The target was ketosteroid isomerase: MTSDEQLIRRLYDGFNQRDMEGVLVALADDVAWANGMEGTHIHGRDAVREYWTYQWSVIDPSVEPLSFAQSDDGSTIVEVHQIVRDLQGQVLLDEVIHHAFVVQGGRVQRFDIVGPSELKNVSY

The starting nanobody, numbered sequentially along its chain, was: QVKLEESGGGLVQAGGSLRLSCAASGSTILLRTMGWFRQAPGKEREFVADISASDGSTYYADSVKGRFTIYRDNYKNTVYLQMNSLKPEDTAVYYCNAKLPFTRNDYWGQGTQVTVSS

Modelled complex:
């Protein structure tokens, strides 16, 4: 298990436990983070704090990493079982998806949600 | 999960009109965009039109621009495709498509047949 994989596993664990400050310290100060709710990127830890604060007030997401791969561009690709519930516990989304992380200097510099076409070029 | 149900297909003469409907049910609070694709026999599925749930922005394939109009009914989570000035080349199975947050996987309806006779 690489140090990048260990970092990413701690990030998912912290996210699932709603440990806001524990997750934010894993991010670079100027992190670029895919806003999965709007399909754009947000920038910086303060923006990510606002995004997750809002997200956790309206839905109850859960993310479990299933496998890790390295892309040719140095990104770590993660296969993720994602379950999103409403605040009453009803399942809104239950899928296997893929995330991409760029880790630099022991911190996440960029996070993306990647689609099937982007995965064709990934060697596992 | 989101379920999509299309209706409104049928047989129409060239120059005629049809309105397709796609009703979304289930986890509709998450809908980001809804739209239409079509697939003629022996051809690849192609984009027709979509509409954003957030601001109502629309986008059309060049082949249908000016003839087709996409719009939605916010209260019913239903998207419509008004198809005017239909041509035999518009003959296809039309599929409703939805995009949700947190995923790059698309959701699809079962399709509705549109046949335009000359």
């Amino acid at each position: 298990m690489t140090s990048d994989e260990q970092l990413i596993r701690r990030l998912y664990d912290g996210f699932n436990q709603r440990d806001m400050e524990g997750v934010l310290v894993a991010l670079a100060d100027d992190v670029a983070w895919a806003n999965g709710m709007e399909g754009t990127h947000i920038h910086g830890r303060d923006a990510v704090r606002e995004y997750w604060t809002y997200q956790w007030s309206v839905i109850d997401p859960s993310v479990e990493p299933l496998s890790f791969a390295q892309s040719d561009d140095g990104s770590t690709i993660v296969e993720v079982h994602q379950i999103v519930r409403d605040l009453q516990g009803q399942v809104l989304l239950d899928e296997v998806i893929h995330h991409a992380f760029v880790v630099q200097g022991g911190r996440v510099q960029r996070f993306d949600i990647v689609g099937p076409s982007e995965l064709k070029n990934v060697s596992y | 999960q989101v379920k999509l149900e299309e209706s409104g297909g049928g047989l129409v003469q060239a120059g005629g009109s049809l309105r397709l409907s796609c009703a979304a049910s289930g986890s509709t609070i998450l809908l980001r965009t809804m739209g239409w694709f079509r697939q003629a026999p022996g051809k690849e599925r192609e984009f027709v039109a979509d509409i954003s749930a957030s601001d109502g922005s629309t986008y059309y394939a060049d082949s249908v621009k000016g003839r087709f109009t996409i719009y939605r009914d916010n209260y019913k989570n239903t998207v419509y495709l008004q198809m005017n000035s239909l041509k035999p080349e518009d003959t296809a199975v039309y599929y409703c498509n939805a995009k949700l947050p947190f995923t790059r996987n698309d959701y699809w309806g079962q399709g509705t047949q549109v046949t335009v006779s000359s």

All structures and outcomes here are computed predictions, with no experiment to confirm them.

## S27N in CDR1

Variant S27N, modelled against the target, showed essentially no change in affinity. The binder's S27 had rested against target L92 and hydrogen bonded to its backbone. Asparagine kept the packing but bonded to the backbone of neighbouring V91, while binder N105 picked up a bond to the backbone of target V96. One small polar side chain apparently stood in for another, and the starting design remained the baseline.

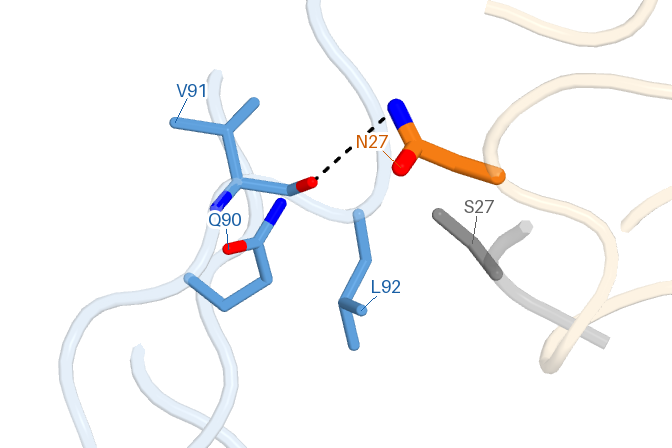
S27N beside target Q90, V91 and L92, with the old side chain gray, the new one orange and the target's residues blue. Only one of the repeated predictions is pictured each time, with dashes for its possible hydrogen bonds; some don't hold up in repeat predictions, and the text doesn't count them.

## F102S in CDR3

Relative to the baseline, F102S was predicted to bind worse. The binder's F102 had lain against target G36, M37, Q55 and I59, with its main chain hydrogen bonded to the G36 backbone and to Q82. The serine variant could not be placed reliably and was dropped. Serine could in principle make the same main-chain bonds, so the likely loss was the nonpolar bulk that seated the loop.

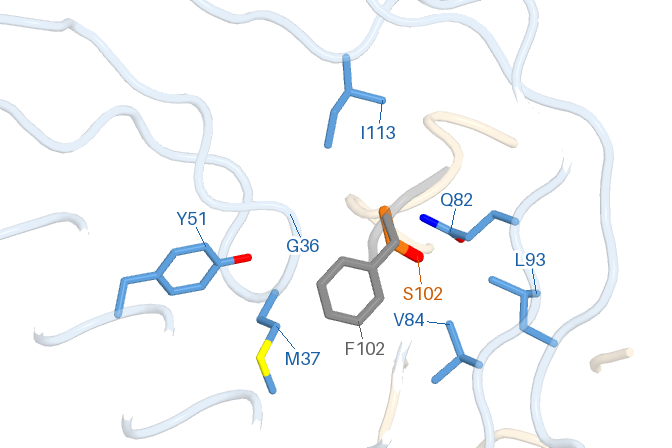
F102S among target residues including G36, M37, Y51 and Q82.

## F102I with T103K

Owing to F102I and T103K together, the modelled complex weakened greatly, and neither was kept. The binder's T103 had packed against and hydrogen bonded to E95, on a target strand. No trustworthy arrangement emerged to show what became of that bond or of the F102 contacts. Isoleucine branches close to the backbone, and lysine may be too long to meet E95 despite its complementary charge, but their effects could not be separated.

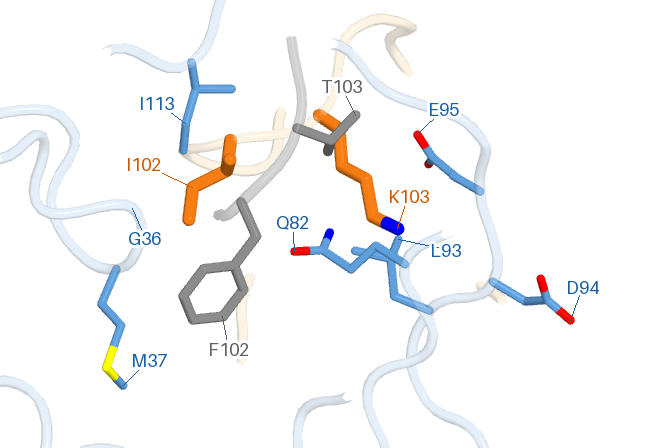
F102I and T103K laid onto the earlier design's pose, near target G36, M37, Q82 and E95.

## T103S in CDR3

In models of the complex, the T103S variant bound less favorably than the baseline. Serine retained a hydroxyl like the one that had bonded to target E95, but its position was uncertain. Threonine's extra methyl group may have supplied packing or held the hydroxyl in a useful orientation. T103 stayed.

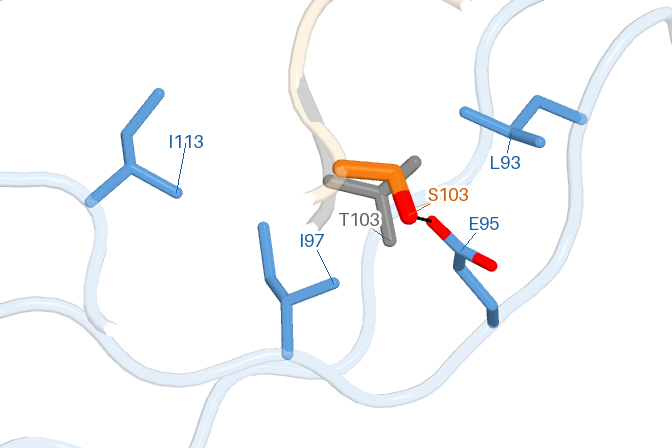
T103S with target L93, E95, I97 and I113.

## T103R with R104Q

Put simply, T103R with R104Q was predicted to make the binder stick less tightly. The binder's R104 had run along target I113, V114 and G115, hydrogen bonding to the I113 backbone and forming a salt bridge with E118. The variant had no dependable binding geometry and was set aside. Its net charge was unchanged, which suggested that a positive charge somewhere in this loop was not enough, though either mutation could have caused the loss.

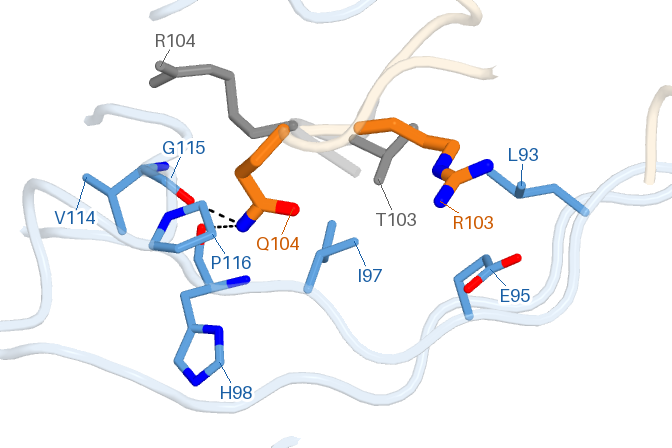
T103R and R104Q near target E95, I97, V114 and G115.

## R104H in CDR3

Evaluated alone, R104H gave a binder expected to bind more weakly than the baseline. The prediction left histidine's contacts unresolved. Being shorter than arginine and mostly neutral, it would probably struggle to replace both the bond to target I113 and the salt bridge to E118. Arginine was retained.

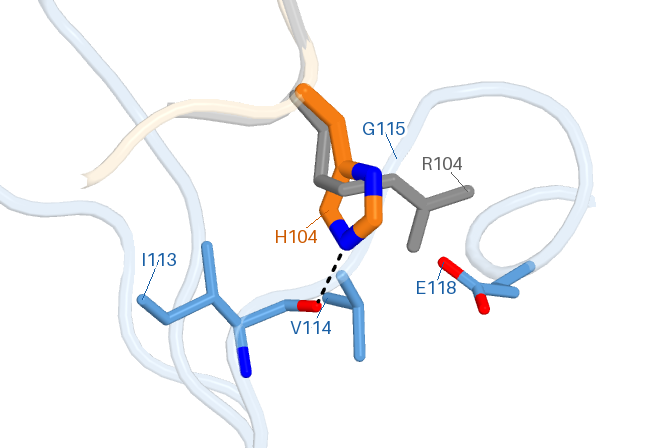
R104H beside target I113, V114, G115 and E118.

## R104L in CDR3

Variant R104L showed a large loss in predicted affinity and was discarded. Again there was no reliable placement to inspect. Leucine can mimic part of arginine's aliphatic stem, but its side chain offers neither a hydrogen bond to target I113 nor a charge for E118. The polar tip of arginine therefore seemed important.

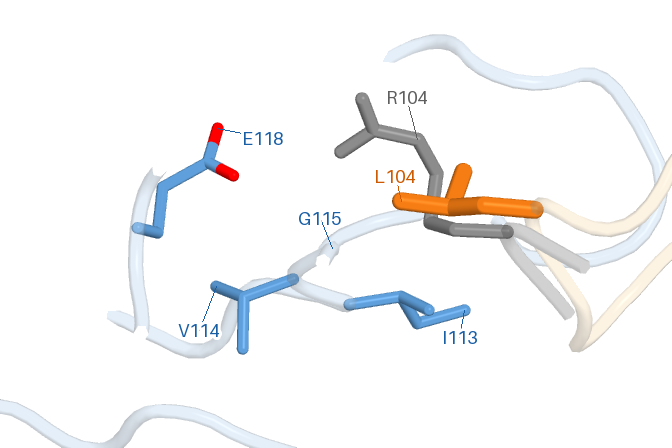
R104L with target I113, V114, G115 and E118.

## F102L in CDR3

Compared with the baseline, F102L probably bound better, according to the model. Leucine preserved the main-chain bonds to target G36 and Q82 and the packing against G36, M37 and Q55. It gave up contact with I59, while binder T103 gained contact with target L93. An aromatic ring was evidently dispensable provided the side chain remained sizeable and hydrophobic, and the smaller leucine may have let the adjoining residue settle closer. F102L became the baseline.

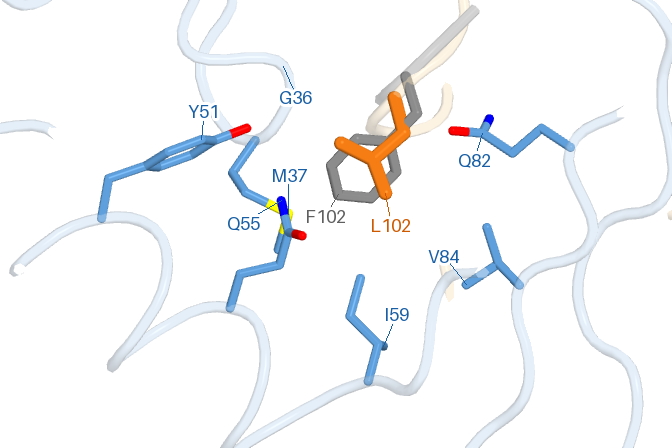
F102L among target residues including G36, M37, Q55, I59 and Q82.

## Y107S in CDR3

With Y107S, the predicted complex became much weaker than the new baseline. There, binder Y107 had leaned on target L93 and hydrogen bonded to E95. The variant could not be positioned with confidence, but serine's hydroxyl lies so much closer to the backbone that it would be unlikely to reach E95, and no ring remains to cover L93. Tyrosine stayed.

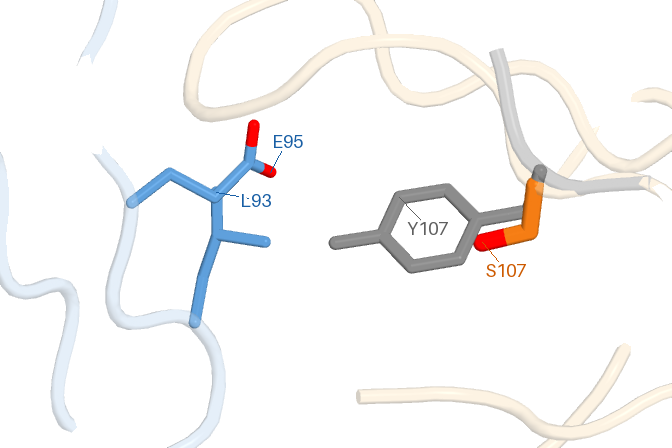
Y107S laid onto the earlier design's pose, beside target L93 and E95.

## S27L in CDR1

In the computed complex, the S27L variant bound far less favorably than the baseline and was not kept. Its contacts could not be assigned. Although target L92 might look like a good hydrophobic partner, serine had also bonded to its backbone, which a leucine side chain cannot do. Since asparagine had been tolerated while making a similar bond, this position seemed to need a polar link to the target's main chain.

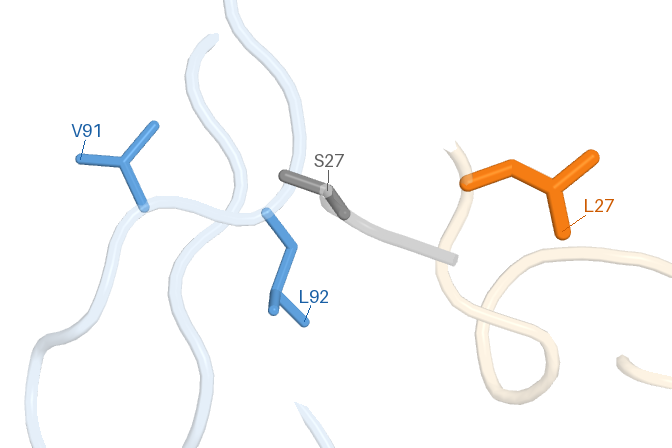
S27L next to target V91 and L92.

## I29L in CDR1

In short, I29L left the modelled binder sticking about as tightly as before. The binder's I29 had packed against target L92, whereas leucine only grazed L92 and I59, and binder L102 lost its contact with target Q55. The thinner contacts did not explain the unchanged outcome, unless they had contributed little to begin with. The baseline kept I29.

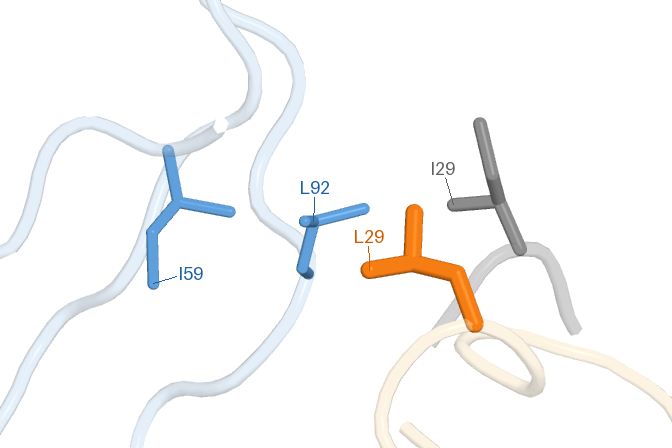
I29L with target I59 and L92.

## P101M with L102F

Evaluated together, P101M and L102F gave a binder predicted to bind far more strongly than the baseline. Methionine packed against target M37, as proline had. The restored F102 regained target I59 and kept its main-chain bonds, and the binder's framework Q1 gained contact with target L93. Both mutations entered the baseline.

Because L102F undid an earlier mutation, this variant differed from the start only by P101M, which therefore accounted for its advantage over that design. The contact partner alone did not reveal why. A long, flexible side chain may have fitted M37 better, or removing proline may have relaxed the loop. M101 was not tested alongside L102.

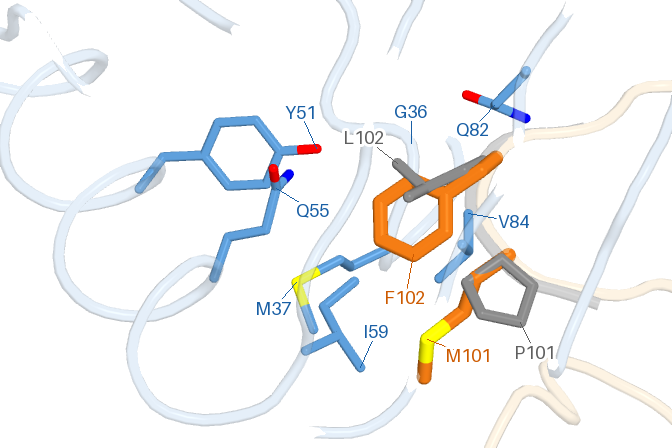
P101M and L102F near target G36, M37, Q55, I59 and Q82.

## S54G with M101L

The variant carrying S54G and M101L suffered a large loss in computed affinity and was dropped. Binder position 54, in CDR2, made no persistent target contact as either serine or glycine. At 101, leucine only brushed target M37 and L93, where methionine had packed against M37, and binder R32 lost contact with target E38. A poorer fit of branched leucine was a plausible cause, but an indirect effect of glycine on CDR2 could not be excluded.

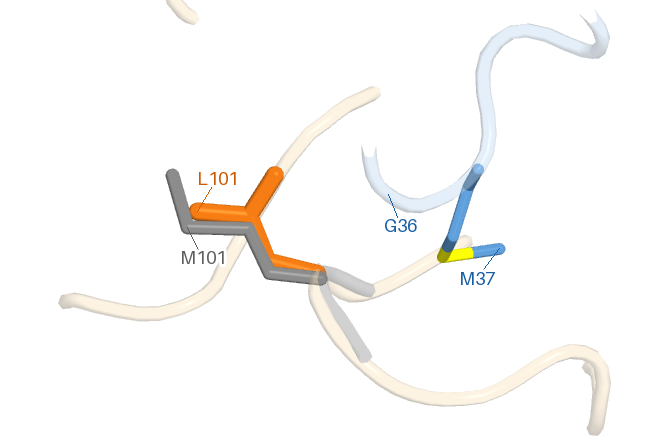
M101L beside target G36 and M37.

## S27E in CDR1

Relative to the baseline, S27E was expected to bind worse. Glutamate still lay against target L92 but exchanged the backbone hydrogen bond for one to Q90. Binder L30 gained contacts with target V84 and L93, while binder Q1 lost L93. As with leucine, the loss fitted a preference for bonding to the target's main chain, though added negative charge near an acidic target may also have mattered. S27 stayed.

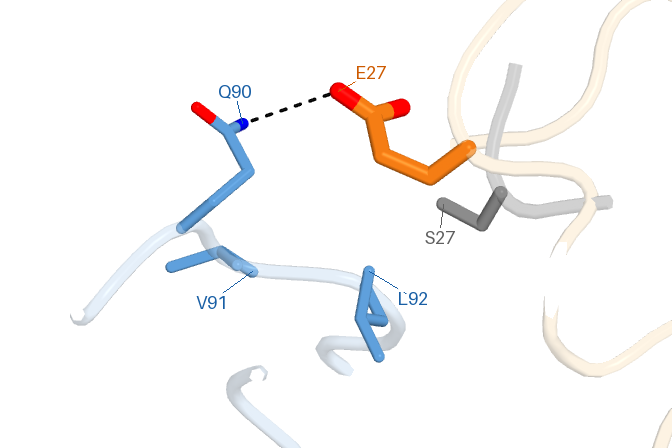
S27E beside target Q90, V91 and L92.

## R104Y in CDR3

Owing to R104Y, the modelled complex weakened sharply, and the mutation was rejected. Tyrosine lay along target V114, G115 and P116, covering some of the same surface as arginine, but the bond to the I113 backbone and the salt bridge to E118 were gone. Packing alone apparently could not replace them.

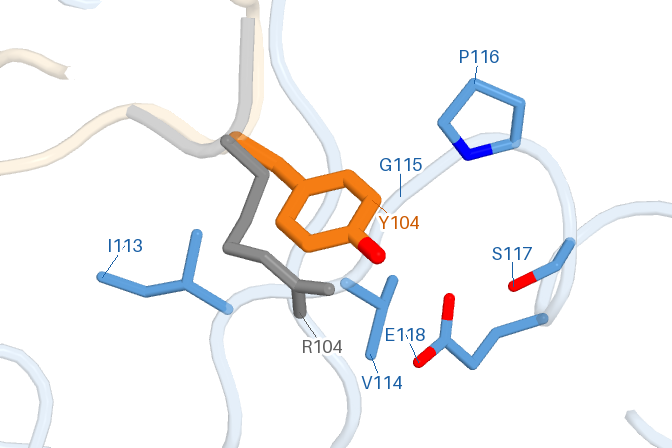
R104Y along target residues I113 through E118.

## What the predictions favored

The best design was the P101M with L102F variant, equivalent to the start plus P101M: QVKLEESGGGLVQAGGSLRLSCAASGSTILLRTMGWFRQAPGKEREFVADISASDGSTYYADSVKGRFTIYRDNYKNTVYLQMNSLKPEDTAVYYCNAKLMFTRNDYWGQGTQVTVSS

It was predicted to bind far better than the starting nanobody, with moderate confidence in the modelled interface.

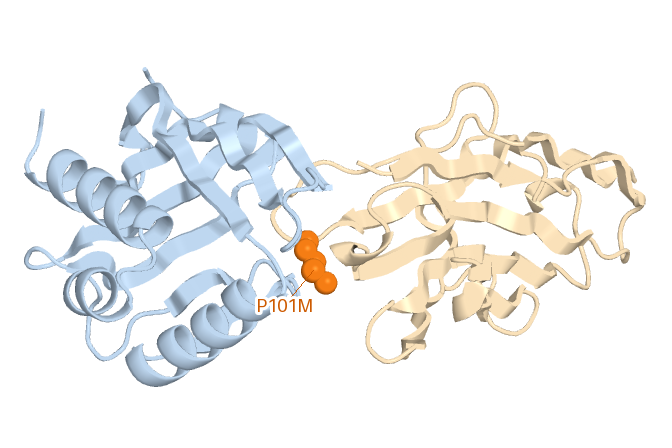
The whole final complex, with the target pale blue, the binder pale orange and the side chain introduced by P101M as orange spheres.

The predictions favored an interface carried mainly by CDR3. Its hydrophobic part placed methionine at 101 against target M37 and a sizeable nonpolar residue at 102 against G36, M37 and Q55. Leucine did better than phenylalanine there beside P101, while the best design paired phenylalanine with M101. Its polar part gathered binder T103, N105 and Y107 around target E95 and used R104 to reach both the target's I113 backbone and E118. N105 was never varied, so its importance remained untested.

In CDR1, the predictions favored serine or asparagine at 27, bonded to the target backbone at L92 or V91, and accepted isoleucine or leucine at 29. They argued against leucine or glutamate at 27, against shrinking 102, 103 or 107 to serine, and against every tested replacement for arginine at 104.